Client: My target has an arginine standing out from a patch of mostly hydrophobic and small polar residues. It is an anti-sigma factor antagonist from Pseudonocardiaceae, and my binder is an antibody Fv.

The target sequence is: MELVITADRSDDAVIVRAKGEVDLGTVAQLTSALDAACDEASPPLAVVADLGGVTFLASSGLSALVRAHERCEDAGTPLRVIVGNRAVLRGFEVTGLDKLLDIREGE

The starting Fv is: VH: QVQLVQSGAEVKKPGASVKVSCKAFGYIFELFLIHWVRQAPGQGLEWVGWIRPFFDITNYAQKFQGRVTMTRDTSISTAYMELSRLRSDDTAVYYCARNLSDSPGSLELAYWGQGTMVTVSS VL: DIQMTQSPSSVSASVGDRVTIACRASQSISDYLNWYQQRPGKAPQLLIYAASSLHSGVPSRFSGSGSGTDFTLTINSLQPEDFATYYCQQEGIKQLTFGGGTKLEIK

In silico complex, binder last:
Amino acid sequence: MELVITADRSDDAVIVRAKGEVDLGTVAQLTSALDAACDEASPPLAVVADLGGVTFLASSGLSALVRAHERCEDAGTPLRVIVGNRAVLRGFEVTGLDKLLDIREGE
Amino acid sequence: QVQLVQSGAEVKKPGASVKVSCKAFGYIFELFLIHWVRQAPGQGLEWVGWIRPFFDITNYAQKFQGRVTMTRDTSISTAYMELSRLRSDDTAVYYCARNLSDSPGSLELAYWGQGTMVTVSS
Amino acid sequence: DIQMTQSPSSVSASVGDRVTIACRASQSISDYLNWYQQRPGKAPQLLIYAASSLHSGVPSRFSGSGSGTDFTLTINSLQPEDFATYYCQQEGIKQLTFGGGTKLEIK
């Protein structure tokens, strides 16, 4: 399954929505979108990585989110991550990255 | 094919340290977790810990906290386990093992090195 | 820590027999339970992950079942190469633990 990335903007955030599988072959799309979102956001805007449609998140995808977190922190903007299923959430938990990243469960 | 090749057998005296290496072949080293597991002669398997090479994040079994250090050199696709203040009951075969998939939640010990015998004796 | 109790500690059986090995966790681990085979003088090999999923290349005579605290490994129609020690291992929490092992001997 391929990865589909869309971007959106609200009054409070620049939003990157991902649907499908994030792996070594697809992660570049996510990285590019997060970089663009971090560049576009300025305080008080947040960046939201909406992974609600992501069914598989490989270690390269976690790496992309950690790097986006660092980039957003350097720019003074918060990054929030929305997850849509237990398997993806477990990846953040077993690495301890749920304590670094602001992880929220979606609706 | 996935292959893990470990350093050779070691004989150490009590109080010394040992550093075992595990060189990875056939996959992108940074993307997968490396476990370390030991087995004393005639005994069962004992988990020592794991390292995630990409993040340089480690998780050690409580029994070994303070005596074990797991590191890696990504330029040569090699993981290391160092165990300090050795005692005779640290005599064991030490294995490295890679997880099954590049999912961060994958903690199975799917691909194993050949093992490294570490003998601690006076 | 989660204690993993295997039974029996050893079993003698004949080629063609059906063998069942039990593994009990001291608290629920959902299906985060793996089975390994270790032939004499060799490194362990993964047989089953997620309680019941066969690892690639594992013969179909091996099966796993259970969830929560009680798990079983079954070998249907025992073969000479199945002569080994079997270990369960939990990944339900970050402190991974193995069972004590079950040695399968030929009668």

Consultant: That arginine is R90. I mark the binder's heavy and light chains H: and L:, leave target residues unprefixed, and number each chain sequentially, without an antibody scheme. All structures and outcomes here are computed predictions, with nothing measured experimentally.

Client: What does H:F55W do in CDR-H2?

Consultant: H:F55 rests against L62, S63 and L97. The swap is predicted to be tolerated, with no real change, so phenylalanine stays. Tryptophan keeps those contacts, reaches S59 and T95, and hydrogen bonds to S63, but the extra contacts bring no evident benefit.

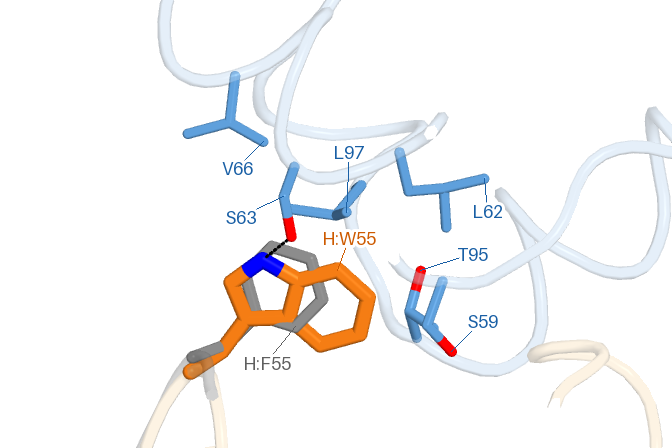
H:F55W, with the old side chain gray, the new one orange, and target residues S59, L62, S63, V66, T95 and L97 blue. Here and below, any dashes link polar atoms that lie close in one sampled model; the text follows the consensus of the predictions, so the two can differ.

Client: And H:F55L?

Consultant: Replacing that same ring with leucine is predicted to strengthen binding, and this design becomes the parent sequence, the basis for further swaps. Leucine touches only L62 and S63, and CDR-H3 loses some contact with S59. A smaller aliphatic group may fit this helix more comfortably, though the contacts alone don't explain the gain.

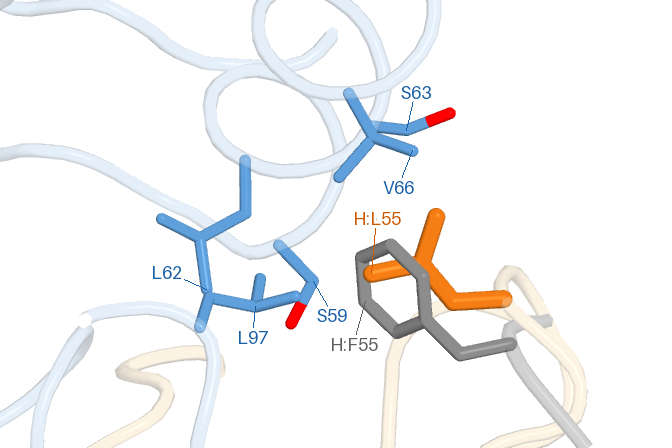
H:F55L beside target residues S59, L62, S63, V66 and L97.

Client: What about H:S103D in CDR-H3?

Consultant: H:S103 lies against F56. Aspartate is computed to be highly favorable and joins the parent sequence. It still touches F56, while L:I93 gains contact with E93 and V94, and L:E91 loses its backbone hydrogen bond to R90. With no new partner for the aspartate, an effect on loop shape is only a guess.

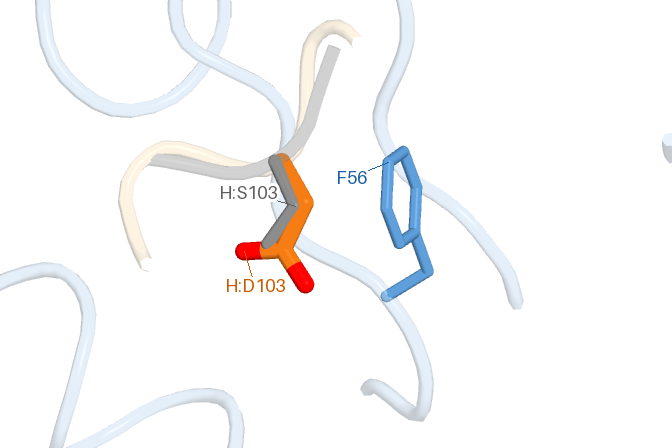
H:S103D next to target residue F56.

Client: How does L:K94W fare in CDR-L3?

Consultant: L:K94 sits near the target's K99, another positive charge. Predicted binding hardly moves, and lysine is kept. Tryptophan meets R90, E93 and V94, and the L:E91 hydrogen bond returns, but H:L107 leaves V94 and L:I93 loses its new contacts. The gains and losses may cancel.

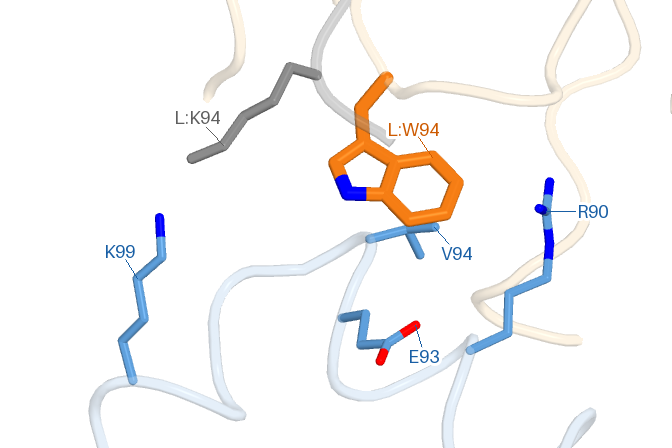
L:K94W among target residues R90, E93, V94 and K99.

Client: What happens with H:D102K?

Consultant: H:D102 touches F56 and hydrogen bonds through its backbone to S59. The charge reversal is predicted to destabilize the complex, so it is dropped. Lysine merely grazes F56, the S59 bonds disappear, and neighboring H:P104 leaves G91. Aspartate probably helps hold the backbone where it can pair with the target.

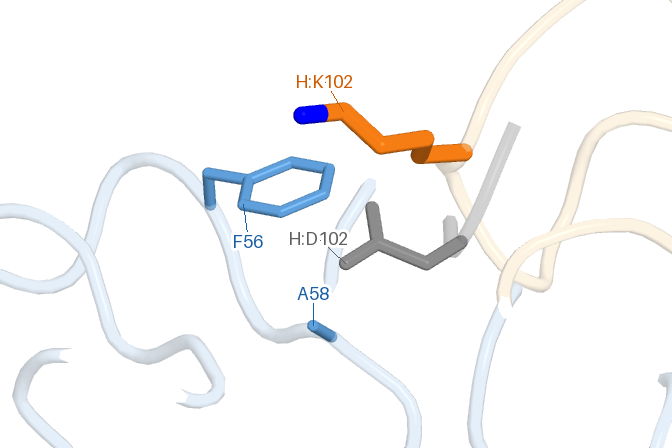
H:D102K with target residues F56 and A58.

Client: And L:Y32D in CDR-L1?

Consultant: The L:Y32 ring leans on R90. This swap is computed to be unfavorable, and tyrosine remains. Aspartate forms a salt bridge with R90, while H:L107 loses V94. A charge pair must pay for shedding water, and this one may not make up for the ring's broad contact.

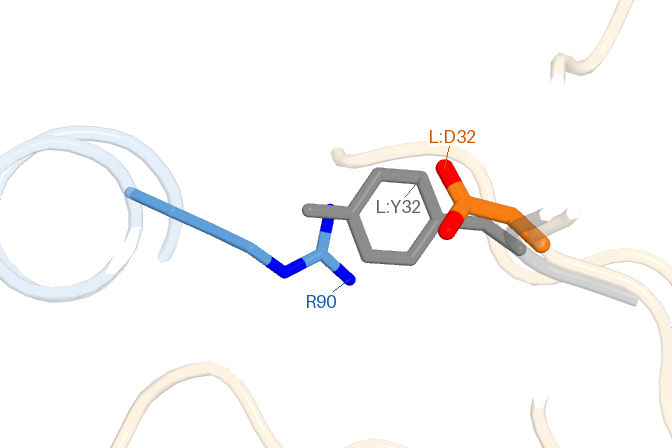
L:Y32D beside target residue R90.

Client: What comes of combining H:L55W/H:G105Q?

Consultant: In the current parent sequence, H:L55 touches V66 and the H:G105 backbone hydrogen bonds to R90. The pair is predicted to be severely damaging and is discarded. No reliable arrangement of the complex emerges, so I cannot describe new contacts. Tryptophan's earlier tolerance casts suspicion on glutamine, but leucine's advantage is also given up, and this design cannot separate the effects.

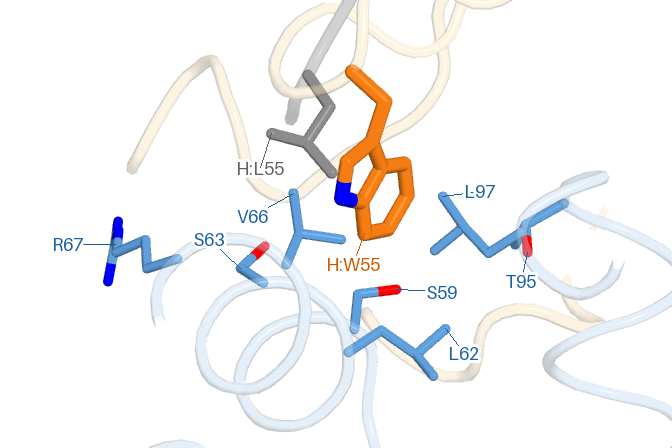
The H:L55W swap with target residues S59, L62, S63, V66, R67, T95 and L97.

Client: How about H:P104A/H:G105S?

Consultant: H:P104 nestles among A58, S59, L62 and G91, next to the glycine that bonds to R90. Together the swaps are predicted to weaken binding greatly, and neither is kept. Alanine retains only L62 while gaining a backbone bond with L57; serine touches R90 without the hydrogen bond. Rigid proline followed by flexible glycine may set a turn that the replacements reproduce poorly, though either swap could dominate.

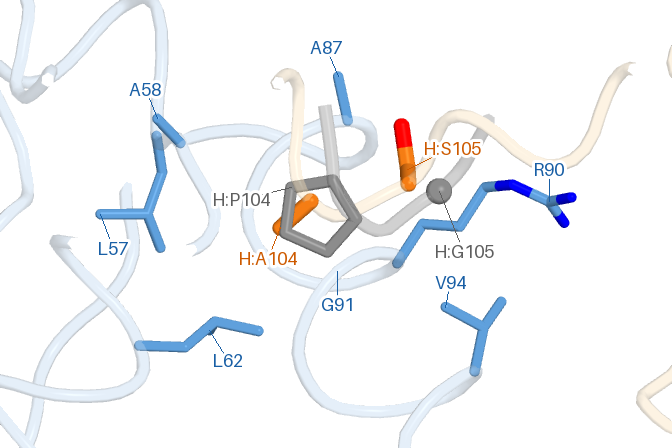
H:P104A/H:G105S amid target residues L57, A58, L62, A87, R90, G91 and V94.

Client: Back in CDR-H2, what does H:F54I do?

Consultant: H:F54 now contacts S59 and L62. Isoleucine is predicted to stabilize the complex and enters the parent sequence. It keeps S59 and trades L62 for S63. A compact branched group plausibly sits better than a ring against these small serines.

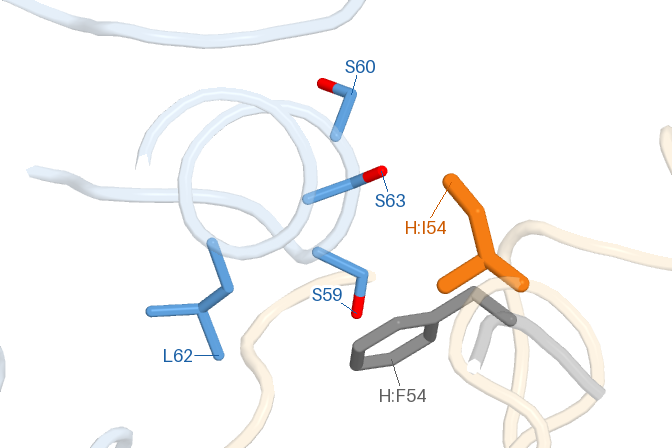
H:F54I near target residues S59, S60, L62 and S63.

Client: And H:R52L/L:G92S?

Consultant: H:R52 lies against T95, whereas L:G92 has no consistent partner on the target. This design is predicted to be advantageous, so both swaps carry forward. Leucine contacts S59 and serine just brushes R90. Elsewhere, H:L31 gains a backbone hydrogen bond to S59, H:I57 meets T95, and L:K94 meets V94. Removing a long charged side chain may let the loops settle on this uncharged patch, but neither swap can be credited alone.

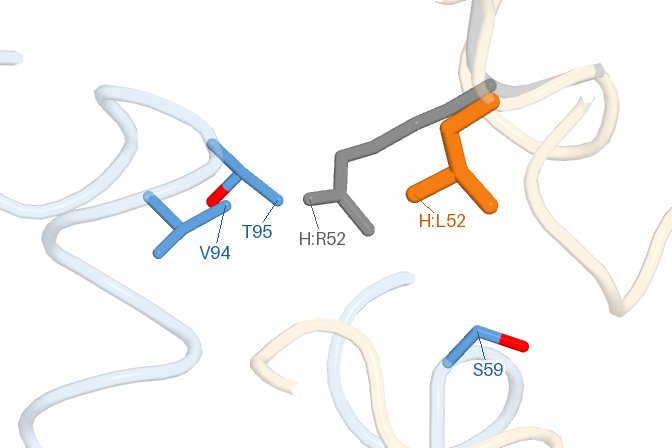
The H:R52L swap with target residues S59, V94 and T95.

Client: What is the effect of H:L107Y?

Consultant: H:L107, in CDR-H3, makes a hydrophobic contact with V94. Tyrosine is predicted to weaken binding, so leucine stays. The ring still reaches V94, and new backbone hydrogen bonds appear elsewhere, but the salt bridge from L:E91 to R90 breaks, and H:L52 and H:P104 come off S59. The added bulk seems to displace its neighbors.

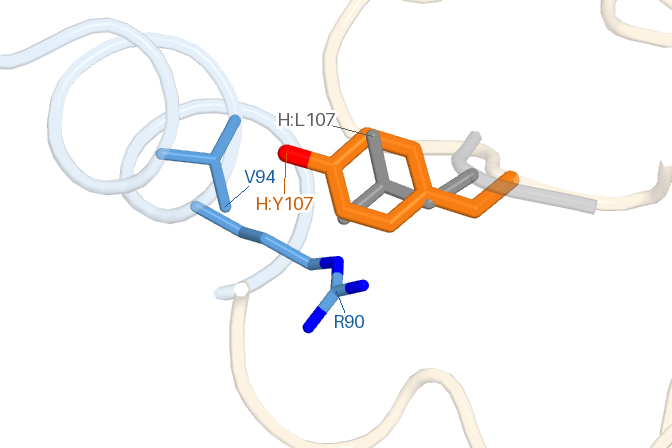
H:L107Y alongside target residues R90 and V94.

Client: What if the swap is L:Y32R?

Consultant: This again removes the tyrosine lying on R90. It is computed to be about neutral, leaving the parent sequence unchanged. The new arginine rests against R90 despite their like charges. Set beside the aspartate design, that suggests a side chain large enough to cover R90 matters more here than charge.

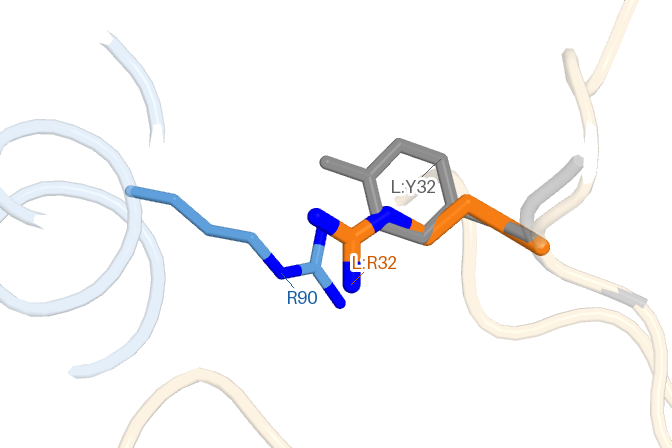
L:Y32R next to target residue R90.

Client: And H:G105F by itself?

Consultant: The glycine offers R90 a backbone hydrogen bond. Phenylalanine is predicted to destabilize the complex sharply and is rejected. It touches A87 and R90, but that bond is lost, along with the L:E91 salt bridge and the contacts of H:P104 with S59 and L:K94 with V94. Every design replacing this glycine fares much worse, so the position probably needs its small size or backbone freedom, although only this one isolates it.

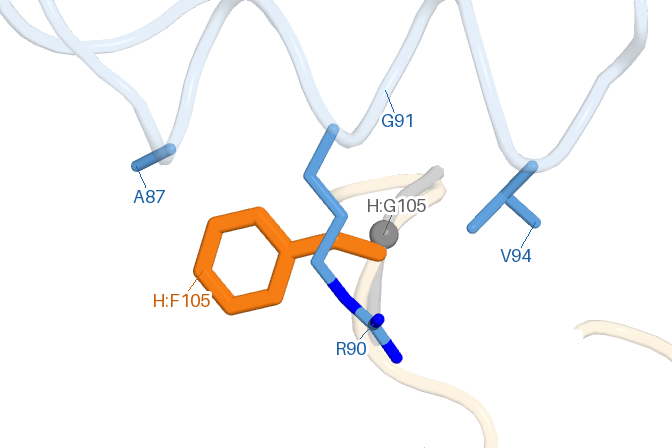
H:G105F among target residues A87, R90, G91 and V94.

Client: How does L:K94N compare?

Consultant: L:K94 now rests on the target's V94. Asparagine is predicted to be tolerated without benefit and isn't adopted. It keeps that contact and adds a hydrogen bond to the V94 backbone. With tryptophan also neutral, this position appears permissive.

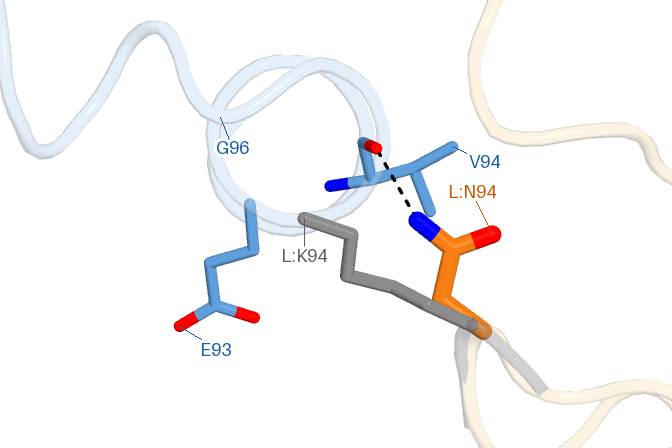
L:K94N with target residues E93, V94 and G96.

Client: What about H:L31N in CDR-H1?

Consultant: H:L31 touches L24 and bonds through its backbone to S59. Computed binding is essentially unchanged, and leucine stays. Asparagine preserves the bond and gives up L24, which H:I28 picks up, while H:I54 gains S60 and H:D102 gains F56. Those contacts may compensate for the lost leucine.

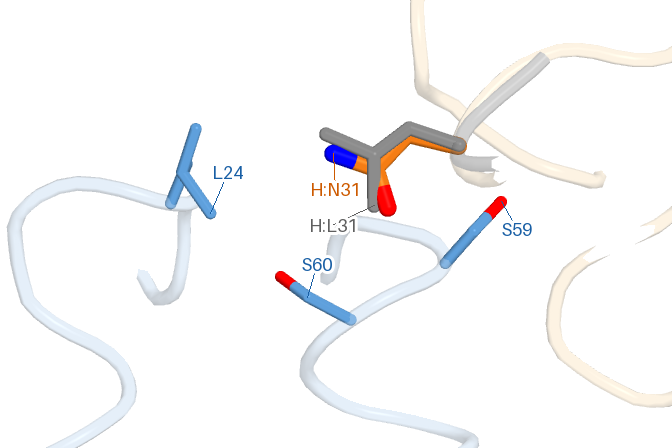
H:L31N near target residues L24, S59 and S60.

Client: Which design comes out best overall?

Consultant: The one carrying H:R52L/H:F54I/H:F55L/H:S103D/L:G92S. It is computed to be far more favorable than the start, with a confidently predicted interface.

Its sequence is: VH: QVQLVQSGAEVKKPGASVKVSCKAFGYIFELFLIHWVRQAPGQGLEWVGWILPILDITNYAQKFQGRVTMTRDTSISTAYMELSRLRSDDTAVYYCARNLSDDPGSLELAYWGQGTMVTVSS VL: DIQMTQSPSSVSASVGDRVTIACRASQSISDYLNWYQQRPGKAPQLLIYAASSLHSGVPSRFSGSGSGTDFTLTINSLQPEDFATYYCQQESIKQLTFGGGTKLEIK

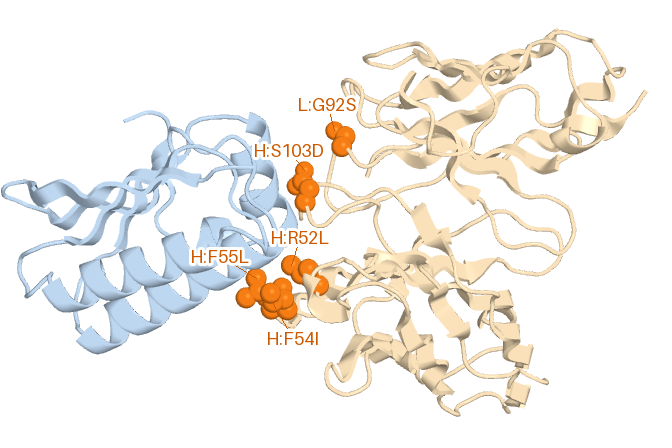
The whole final complex, with the target pale blue, the binder pale orange, and side chains differing from the start as orange spheres.

Client: So what does this target want from a binder?

Consultant: The predictions favor a CDR-H3 that preserves its backbone contacts: H:D102 pairing with S59, aspartate at H:103 beside F56, H:P104 against A58, S59 and L62, and H:G105 bonding to R90. Around R90, they favor keeping the L:E91 salt bridge and a large side chain at L:32, with leucine at H:107 covering nearby V94.

Along the helix from S59 to V66, they prefer branched aliphatic residues to aromatics at H:54 and H:55. H:L52 fits that pattern, though its support comes only together with L:S92. H:W50 on V94 and H:I57 on T95 and L97 extend the hydrophobic contact, while H:31 and L:94 appear to allow some variety.

The predictions argue against replacing the proline-glycine pair, especially with bulk at H:105, and against lysine at H:102, tyrosine at H:107 or aspartate at L:32. An added hydrogen bond or salt bridge is not by itself a reason to expect tighter binding here.